The starting design is a 94-residue minibinder that lays a five-stranded sheet against its target, a DUF2283 domain-containing protein.

Target sequence: MRMTYDASVDAAYIYVIDHIGAGAVRETHPCEPGGGKGVFNLDFDESGRLLRIEVLGARSILPAEVLNKAEWPSTHAVLGDKR

Starting binder sequence: MRELTPEEMIELVLEKLREYKKKHPGARIRKLGEYTRSLDHGKKSVSVRVSKVNGKFKVRIIYIDEDGEEKKTLSPNEARDFLENEFIPDLERR

The binder's first strand pairs with the backbone at target Thr28. Its middle strands face target Asn41, Asp43, Glu54 and Leu56, and its fifth reaches target Tyr13 and Tyr15. All structures and outcomes here come from computed predictions, and no affinity has been measured. Each round edits the parent sequence, the best binder so far.

## Round 1

Binder Leu32, in strand 1, rests against target Val25 and Arg26 and pairs with the Thr28 backbone. In strand 5, binder Glu70 grazes the target and Lys72 has no lasting contact. Is L32R/E70R/K72Y predicted to raise, lower or preserve binding?

It lowers predicted binding. Arg32 adds a hydrogen bond to the target's Val25 backbone, Arg70 meets target His76, and Tyr72 meets target Val78 and Leu79. However, binder Arg30 and Thr36 lose their contacts, which may outweigh these additions.

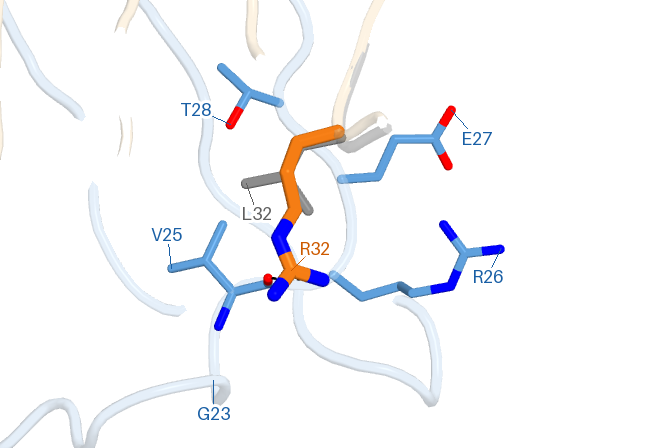
L32R near target Val25, Arg26 and Thr28, with the old side chain gray, the new one orange and target residues blue. Dashes in these pictures mark polar contacts in a single prediction; the discussion ignores those that don't recur across predictions.

## Round 2

Binder Lys71, in strand 5, lies against target Tyr13 and hydrogen-bonds to Tyr15, while binder Lys31 and Lys72 make little or no contact. Would K31R/K71S/K72R be expected to bind better or worse than the parent sequence?

Neither; it is predicted to bind about the same. Ser71 loses both tyrosines, and the arginines only brush the target. The lysine's contacts therefore seem dispensable in this combination.

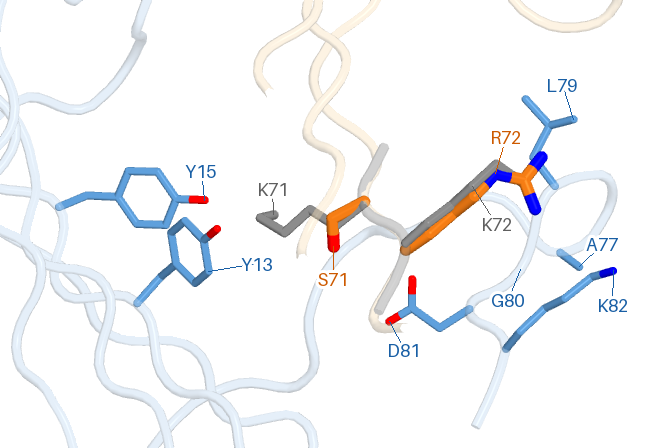
K71S/K72R near target Tyr13, Tyr15 and Leu79.

## Round 3

Binder Leu32 touches target Val25 and Arg26 and bonds to Thr28. Does L32A affect predicted binding?

It doesn't appear to. Ala32 gives up the side-chain packing but keeps the backbone hydrogen bond, suggesting that strand pairing matters more here than the leucine does.

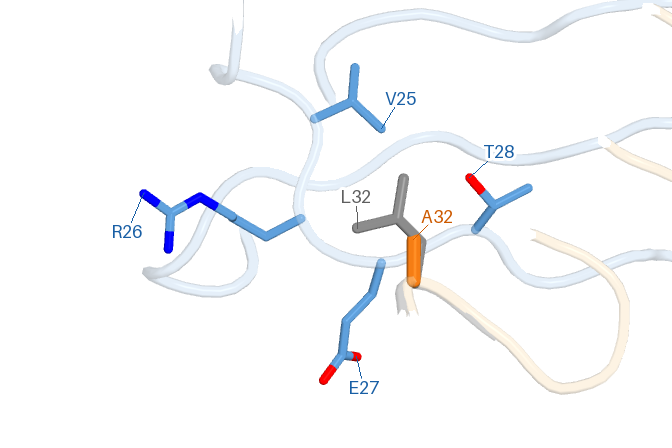
L32A beside target Val25, Arg26 and Thr28.

## Round 4

Binder Arg30, in strand 1, lies against target Arg26 despite their like charges. Binder Lys52, in strand 3, skims target Glu32 and Val39. Say we introduce R30F/K52L: gain, loss or no real change in predicted binding?

A large loss. Neither new residue takes hold, the binder shifts, and its Leu32 loses both packing and strand pairing. Disturbing that edge may be the cause, though either edit could be responsible.

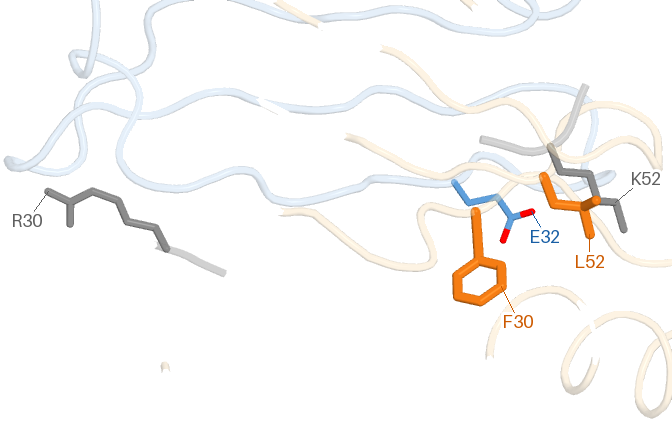
R30F/K52L near target Glu32, with the old binder superposed on the new pose.

## Round 5

Binder Ile62, in strand 4, lightly touches target Tyr13, Arg52 and Glu54; binder Arg94, at the chain's end, has no stable contact. Does I62V/R94K raise, lower or preserve predicted binding?

It raises it, and this variant becomes the parent sequence. Val62 only grazes target Tyr13, and Lys94 stays free. Binder Arg49 is no longer close to target Arg52, which may ease repulsion, but the contacts explain little else.

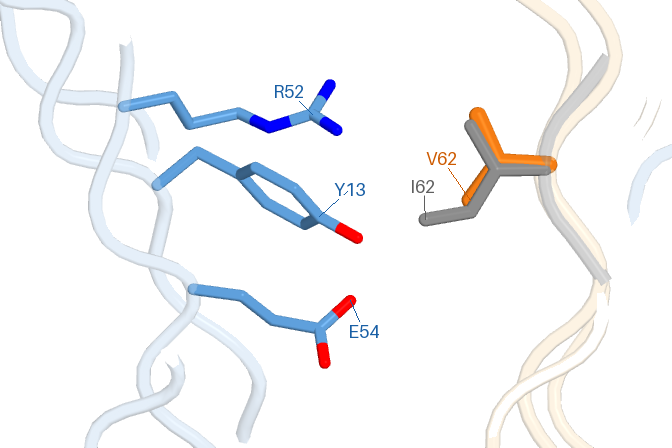
I62V near target Tyr13, Arg52 and Glu54.

## Round 6

Binder Ser51, in strand 3, hydrogen-bonds to target Asn41, and the binder's loop residue Asp67 brushes target His76. Should S51F/D67L bind better or worse than the parent sequence in the model?

Far worse, by prediction. Phe51 trades the hydrogen bond for contact with target Val39 and Leu56, while Leu67 stays peripheral. The pose shifts and binder Val53 loses target Leu56, so the ring may be too bulky.

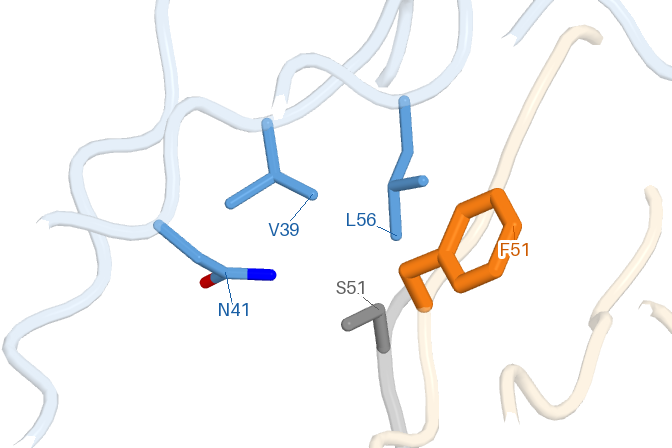
S51F among target Val39, Asn41 and Leu56.

## Round 7

Binder Glu69, in strand 5, forms a salt bridge with target Arg52 and a hydrogen bond with Tyr15. Binder Lys43, in a loop, skims target Ala22. Does K43D/E69K affect modelled binding?

It seems to: predicted binding weakens greatly. The binder adopts a different pose, with Asp43 free and Lys69 at target Lys37, Gly57 and Ser60. Reversing the charge opposite target Arg52 is a plausible cause, though it is not tested alone.

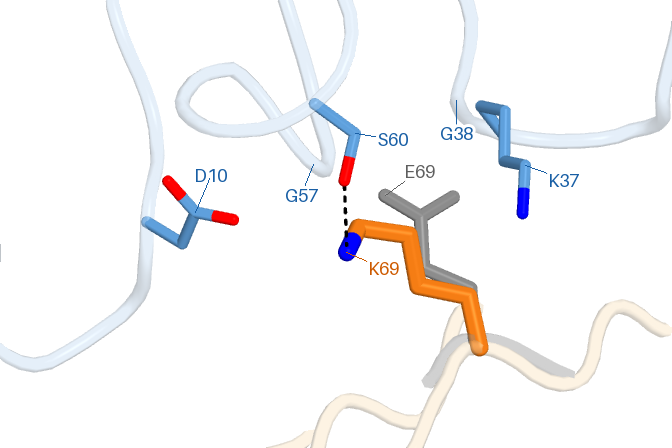
E69K near target Lys37, Gly57 and Ser60, with the old binder superposed on the new pose.

## Round 8

Binder Leu74, in strand 5, makes no consistent contact with the target. Say we introduce L74D: gain, loss or no real change in predicted binding?

A loss. Asp74 only grazes target Val9, but the pose shifts. Binder Glu70 and Lys72 take over target Arg52 and Tyr13 from Glu69 and Lys71. The leucine may help hold this strand in place.

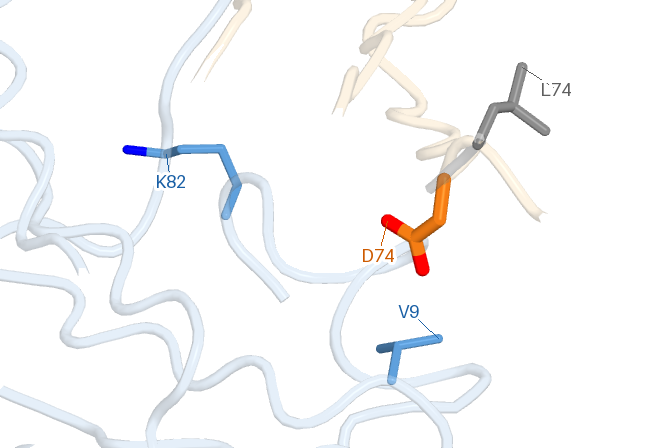
L74D near target Val9 and Lys82.

## Round 9

Binder Arg30 rests against target Arg26, and binder Lys71 engages target Tyr13 and Tyr15. Is R30I/K71N expected to raise, lower or preserve binding?

It lowers predicted binding. Ile30 and Asn71 keep only faint contact with target Arg26 and Tyr13, respectively. Since serine at 71 is tolerated in round 2, suspicion leans toward position 30, without proof.

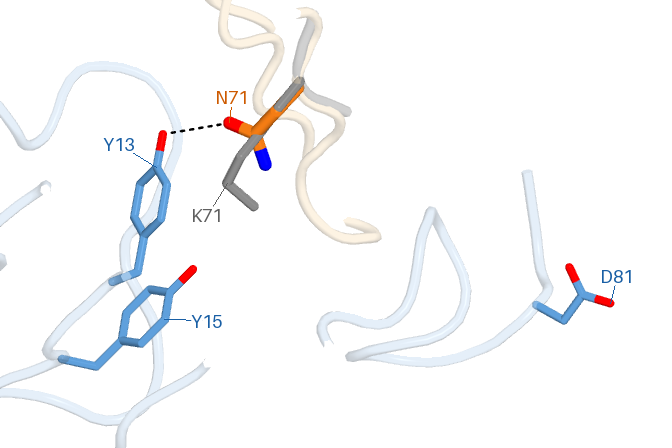
K71N near target Tyr13 and Tyr15.

## Round 10

Binder Leu14 sits in the first helix, without lasting target contact. Binder Val62 grazes target Tyr13, and Lys71 meets both target tyrosines. Would L14D/V62I/K71H be predicted to bind better or worse than the parent sequence?

Worse. His71 keeps target Tyr13 but misses the Tyr15 bond, Ile62 touches only lightly, and binder Arg49 again nears target Arg52. Asp14 makes no contact, though a charge replacing a helical leucine could unsettle the binder's fold.

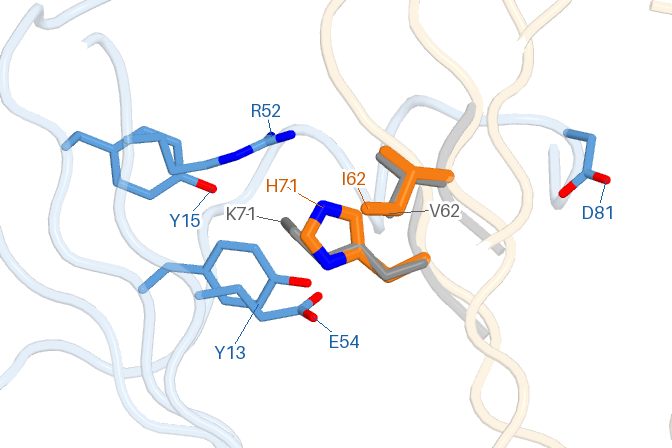
K71H/V62I near target Tyr13, Tyr15, Arg52 and Glu54.

## Round 11

Binder Lys22, in the first helix, and Lys94 have no regular target partners, while Lys71 contacts target Tyr13 and Tyr15. Does K22E/K71H/K94R affect predicted binding?

It doesn't appear to. His71 lies against target Tyr13, and binder Glu69 gains packing with target Tyr15. Glu22 stays free and Arg94 brushes target His76. Histidine seems an acceptable partner for the tyrosine ring, so it is unlikely to explain round 10 alone.

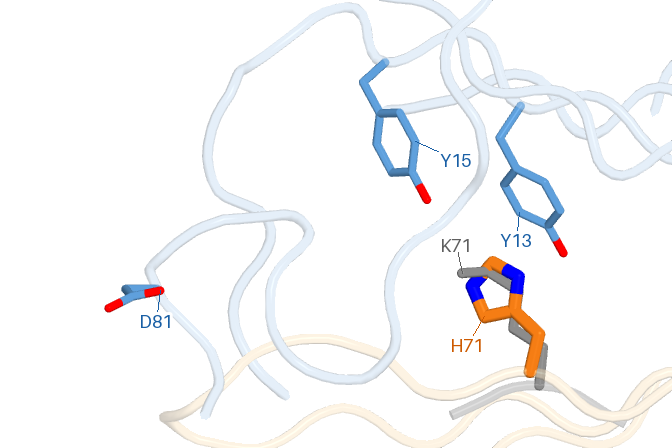
K71H near target Tyr13 and Tyr15.

## Round 12

Binder Leu32 meets target Val25, Arg26 and Thr28. The binder's loop residue Asn54 makes a backbone hydrogen bond with target Gly36, and its Glu70 has no settled contact. Say we introduce L32I/N54Q/E70D: gain, loss or no real change in predicted binding?

A loss. Both backbone bonds survive, and Ile32 exchanges packing against target Val25 for Thr28. Gln54 adds hydrogen bonds to target Ser60 and the Lys37 backbone, and Asp70 reaches target His76. These contacts do not explain the decline.

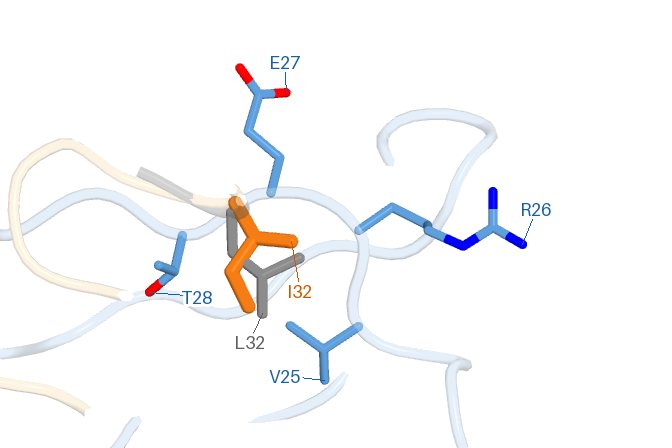
L32I beside target Val25, Arg26 and Thr28.

## Round 13

Binder Ser51 hydrogen-bonds to target Asn41. Does S51R raise, lower or preserve predicted binding?

It lowers it sharply. Arg51 loses that bond and presses against target Pro30, Val39 and Leu56, a nonpolar setting for a charge. Together with round 6, this suggests the site suits a small polar side chain.

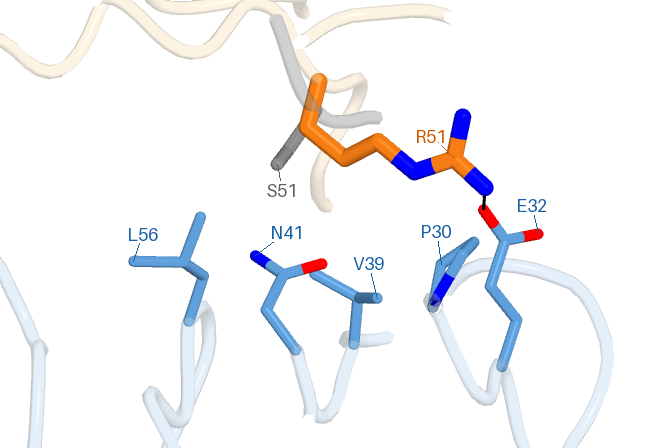
S51R among target Pro30, Val39, Asn41 and Leu56.

## Round 14

Binder Arg60, in strand 4, forms a salt bridge with target Glu54, hydrogen-bonds to Tyr13, and rests against Tyr13 and Leu56. Would R60T be expected to bind better or worse than the parent sequence?

It is predicted to bind better and becomes the parent sequence. Thr60 hydrogen-bonds to target Glu54 and sits against Glu54 and Leu56. Binder Ile64 gains target Ile20, and binder Glu69 packs against target Tyr15. A shorter, strand-favoring residue may let the surfaces fit more closely, even though binder Arg49 nears target Arg52 again.

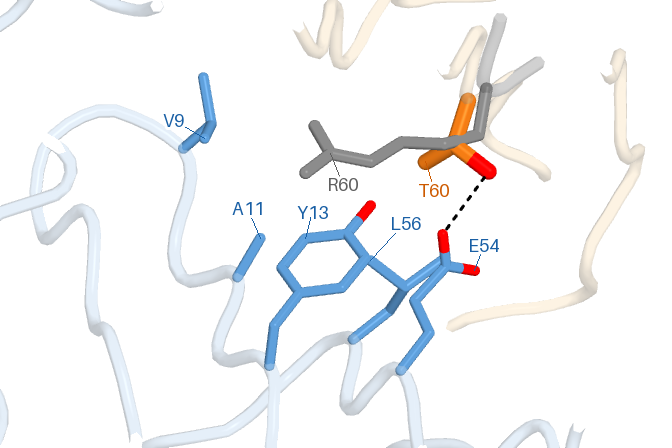
R60T near target Tyr13, Glu54 and Leu56.

## Round 15

Binder Thr36, in strand 2, sits against target Thr28. Does T36L affect predicted binding?

It seems to: predicted binding weakens greatly. The model cannot place this variant reliably, so its contacts are unknown. Leucine may be too large beside the paired strands, or may support the sheet less well than threonine.

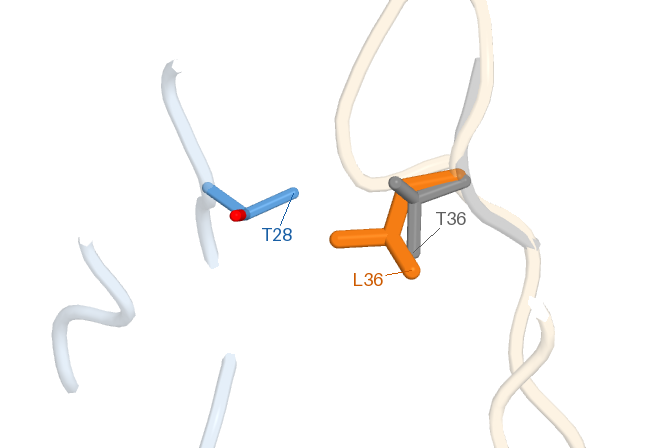
T36L near target Thr28, with the variant superposed on the earlier design's pose.

## Round 16

Binder Arg49, in strand 3, forms salt bridges with target Asp43 and Glu54, hydrogen-bonds to Thr28 and touches Asn41. Binder Asn54 bonds to target Gly36, and Lys71 meets the target tyrosines. Say we introduce R49Q/N54D/K71L: gain, loss or no real change in predicted binding?

A loss. Gln49 holds only target Asn41, Asp54 keeps its backbone bond, and Leu71 touches target Tyr13 and Ala77. Binder Thr60 also loses target Leu56. The missing salt bridges are a likely cause, though no variant isolates them.

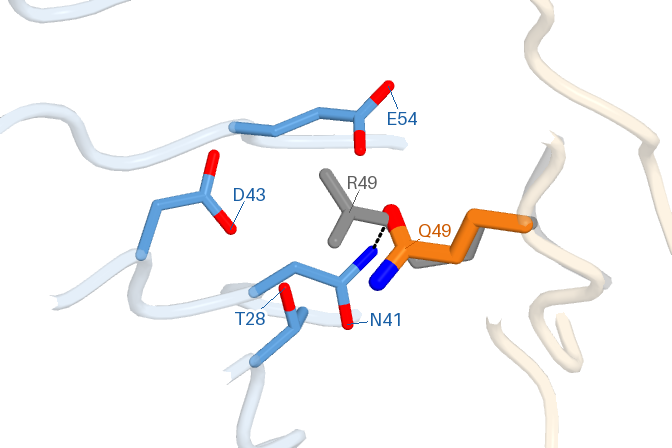
R49Q near target Thr28, Asn41, Asp43 and Glu54.

## Round 17

In strand 4, binder Val62 skims target Tyr13, Arg52 and Glu54, and binder Ile64 covers target Ile20, Gly21 and Ala22. Binder Lys71 engages both target tyrosines. Does V62I/I64T/K71H raise, lower or preserve predicted binding?

It raises it, giving a new parent sequence. Ile62 now rests against target Tyr13 and Arg52, Thr64 keeps only target Ala22, and His71 retains both tyrosine contacts. V62I and K71H also appear in round 10, so their value may depend on neighbors such as binder Thr60; no single edit earns the credit.

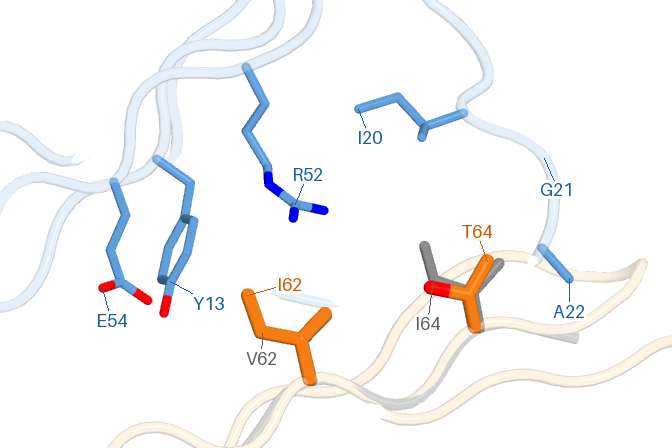
I64T/V62I near target Tyr13, Ile20, Ala22 and Arg52.

## Round 18

Binder Ile62 lies against target Tyr13 and Arg52. Should I62Y bind better or worse than the parent sequence in the model?

Far worse, by prediction. Tyr62 keeps both contacts and adds a hydrogen bond to target Glu54, but binder Thr60 loses target Leu56 and binder Glu69 loses its packing against target Tyr15. The ring probably crowds its neighbors.

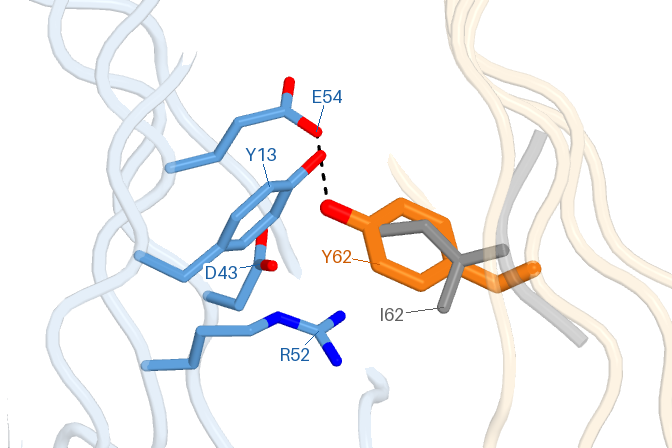
I62Y near target Tyr13, Arg52 and Glu54.

## What the predictions favor

The best design comes from round 17 and carries R60T/I64T/K71H/R94K relative to the start, with position 62 back to isoleucine. It is predicted to bind far better than the starting design, and its interface is modelled with confidence.

Final binder sequence: MRELTPEEMIELVLEKLREYKKKHPGARIRKLGEYTRSLDHGKKSVSVRVSKVNGKFKVTIIYTDEDGEEHKTLSPNEARDFLENEFIPDLERK

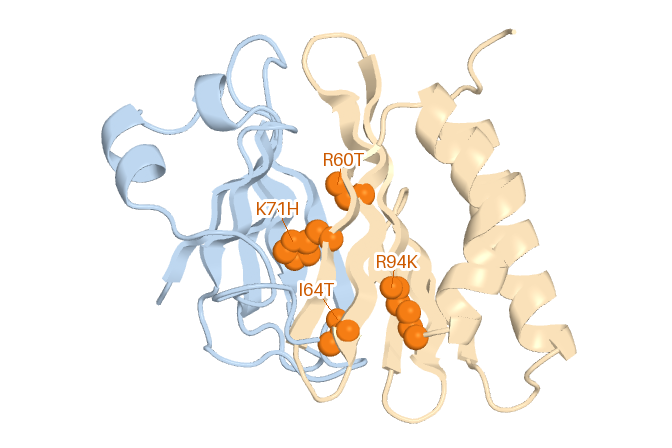
The final complex, with the target pale blue, the binder pale orange and side chains that differ from the start as orange spheres.

The predictions favor a binder sheet anchored by backbone hydrogen bonds, from position 32 to target Thr28 and from position 54 to target Gly36. Its center needs compact side chains: Thr36 against target Thr28, Ser51 bonding to target Asn41, Thr60 meeting target Glu54 and Leu56, and valine or isoleucine at 62 beside target Tyr13.

Around these, the favored designs match charges, with binder Arg49 facing target Asp43 and Glu54, and binder Glu69 facing target Arg52. They also keep binder Arg30, although the evidence for all three comes from combined edits. Binder position 71 accepts lysine or histidine against the target tyrosines, and position 32 tolerates alanine.

The predictions disfavor bulky replacements at binder positions 36, 51 and 62, and aspartate at 74. Added contacts appear to be worth little when they displace those that hold the sheet against the target.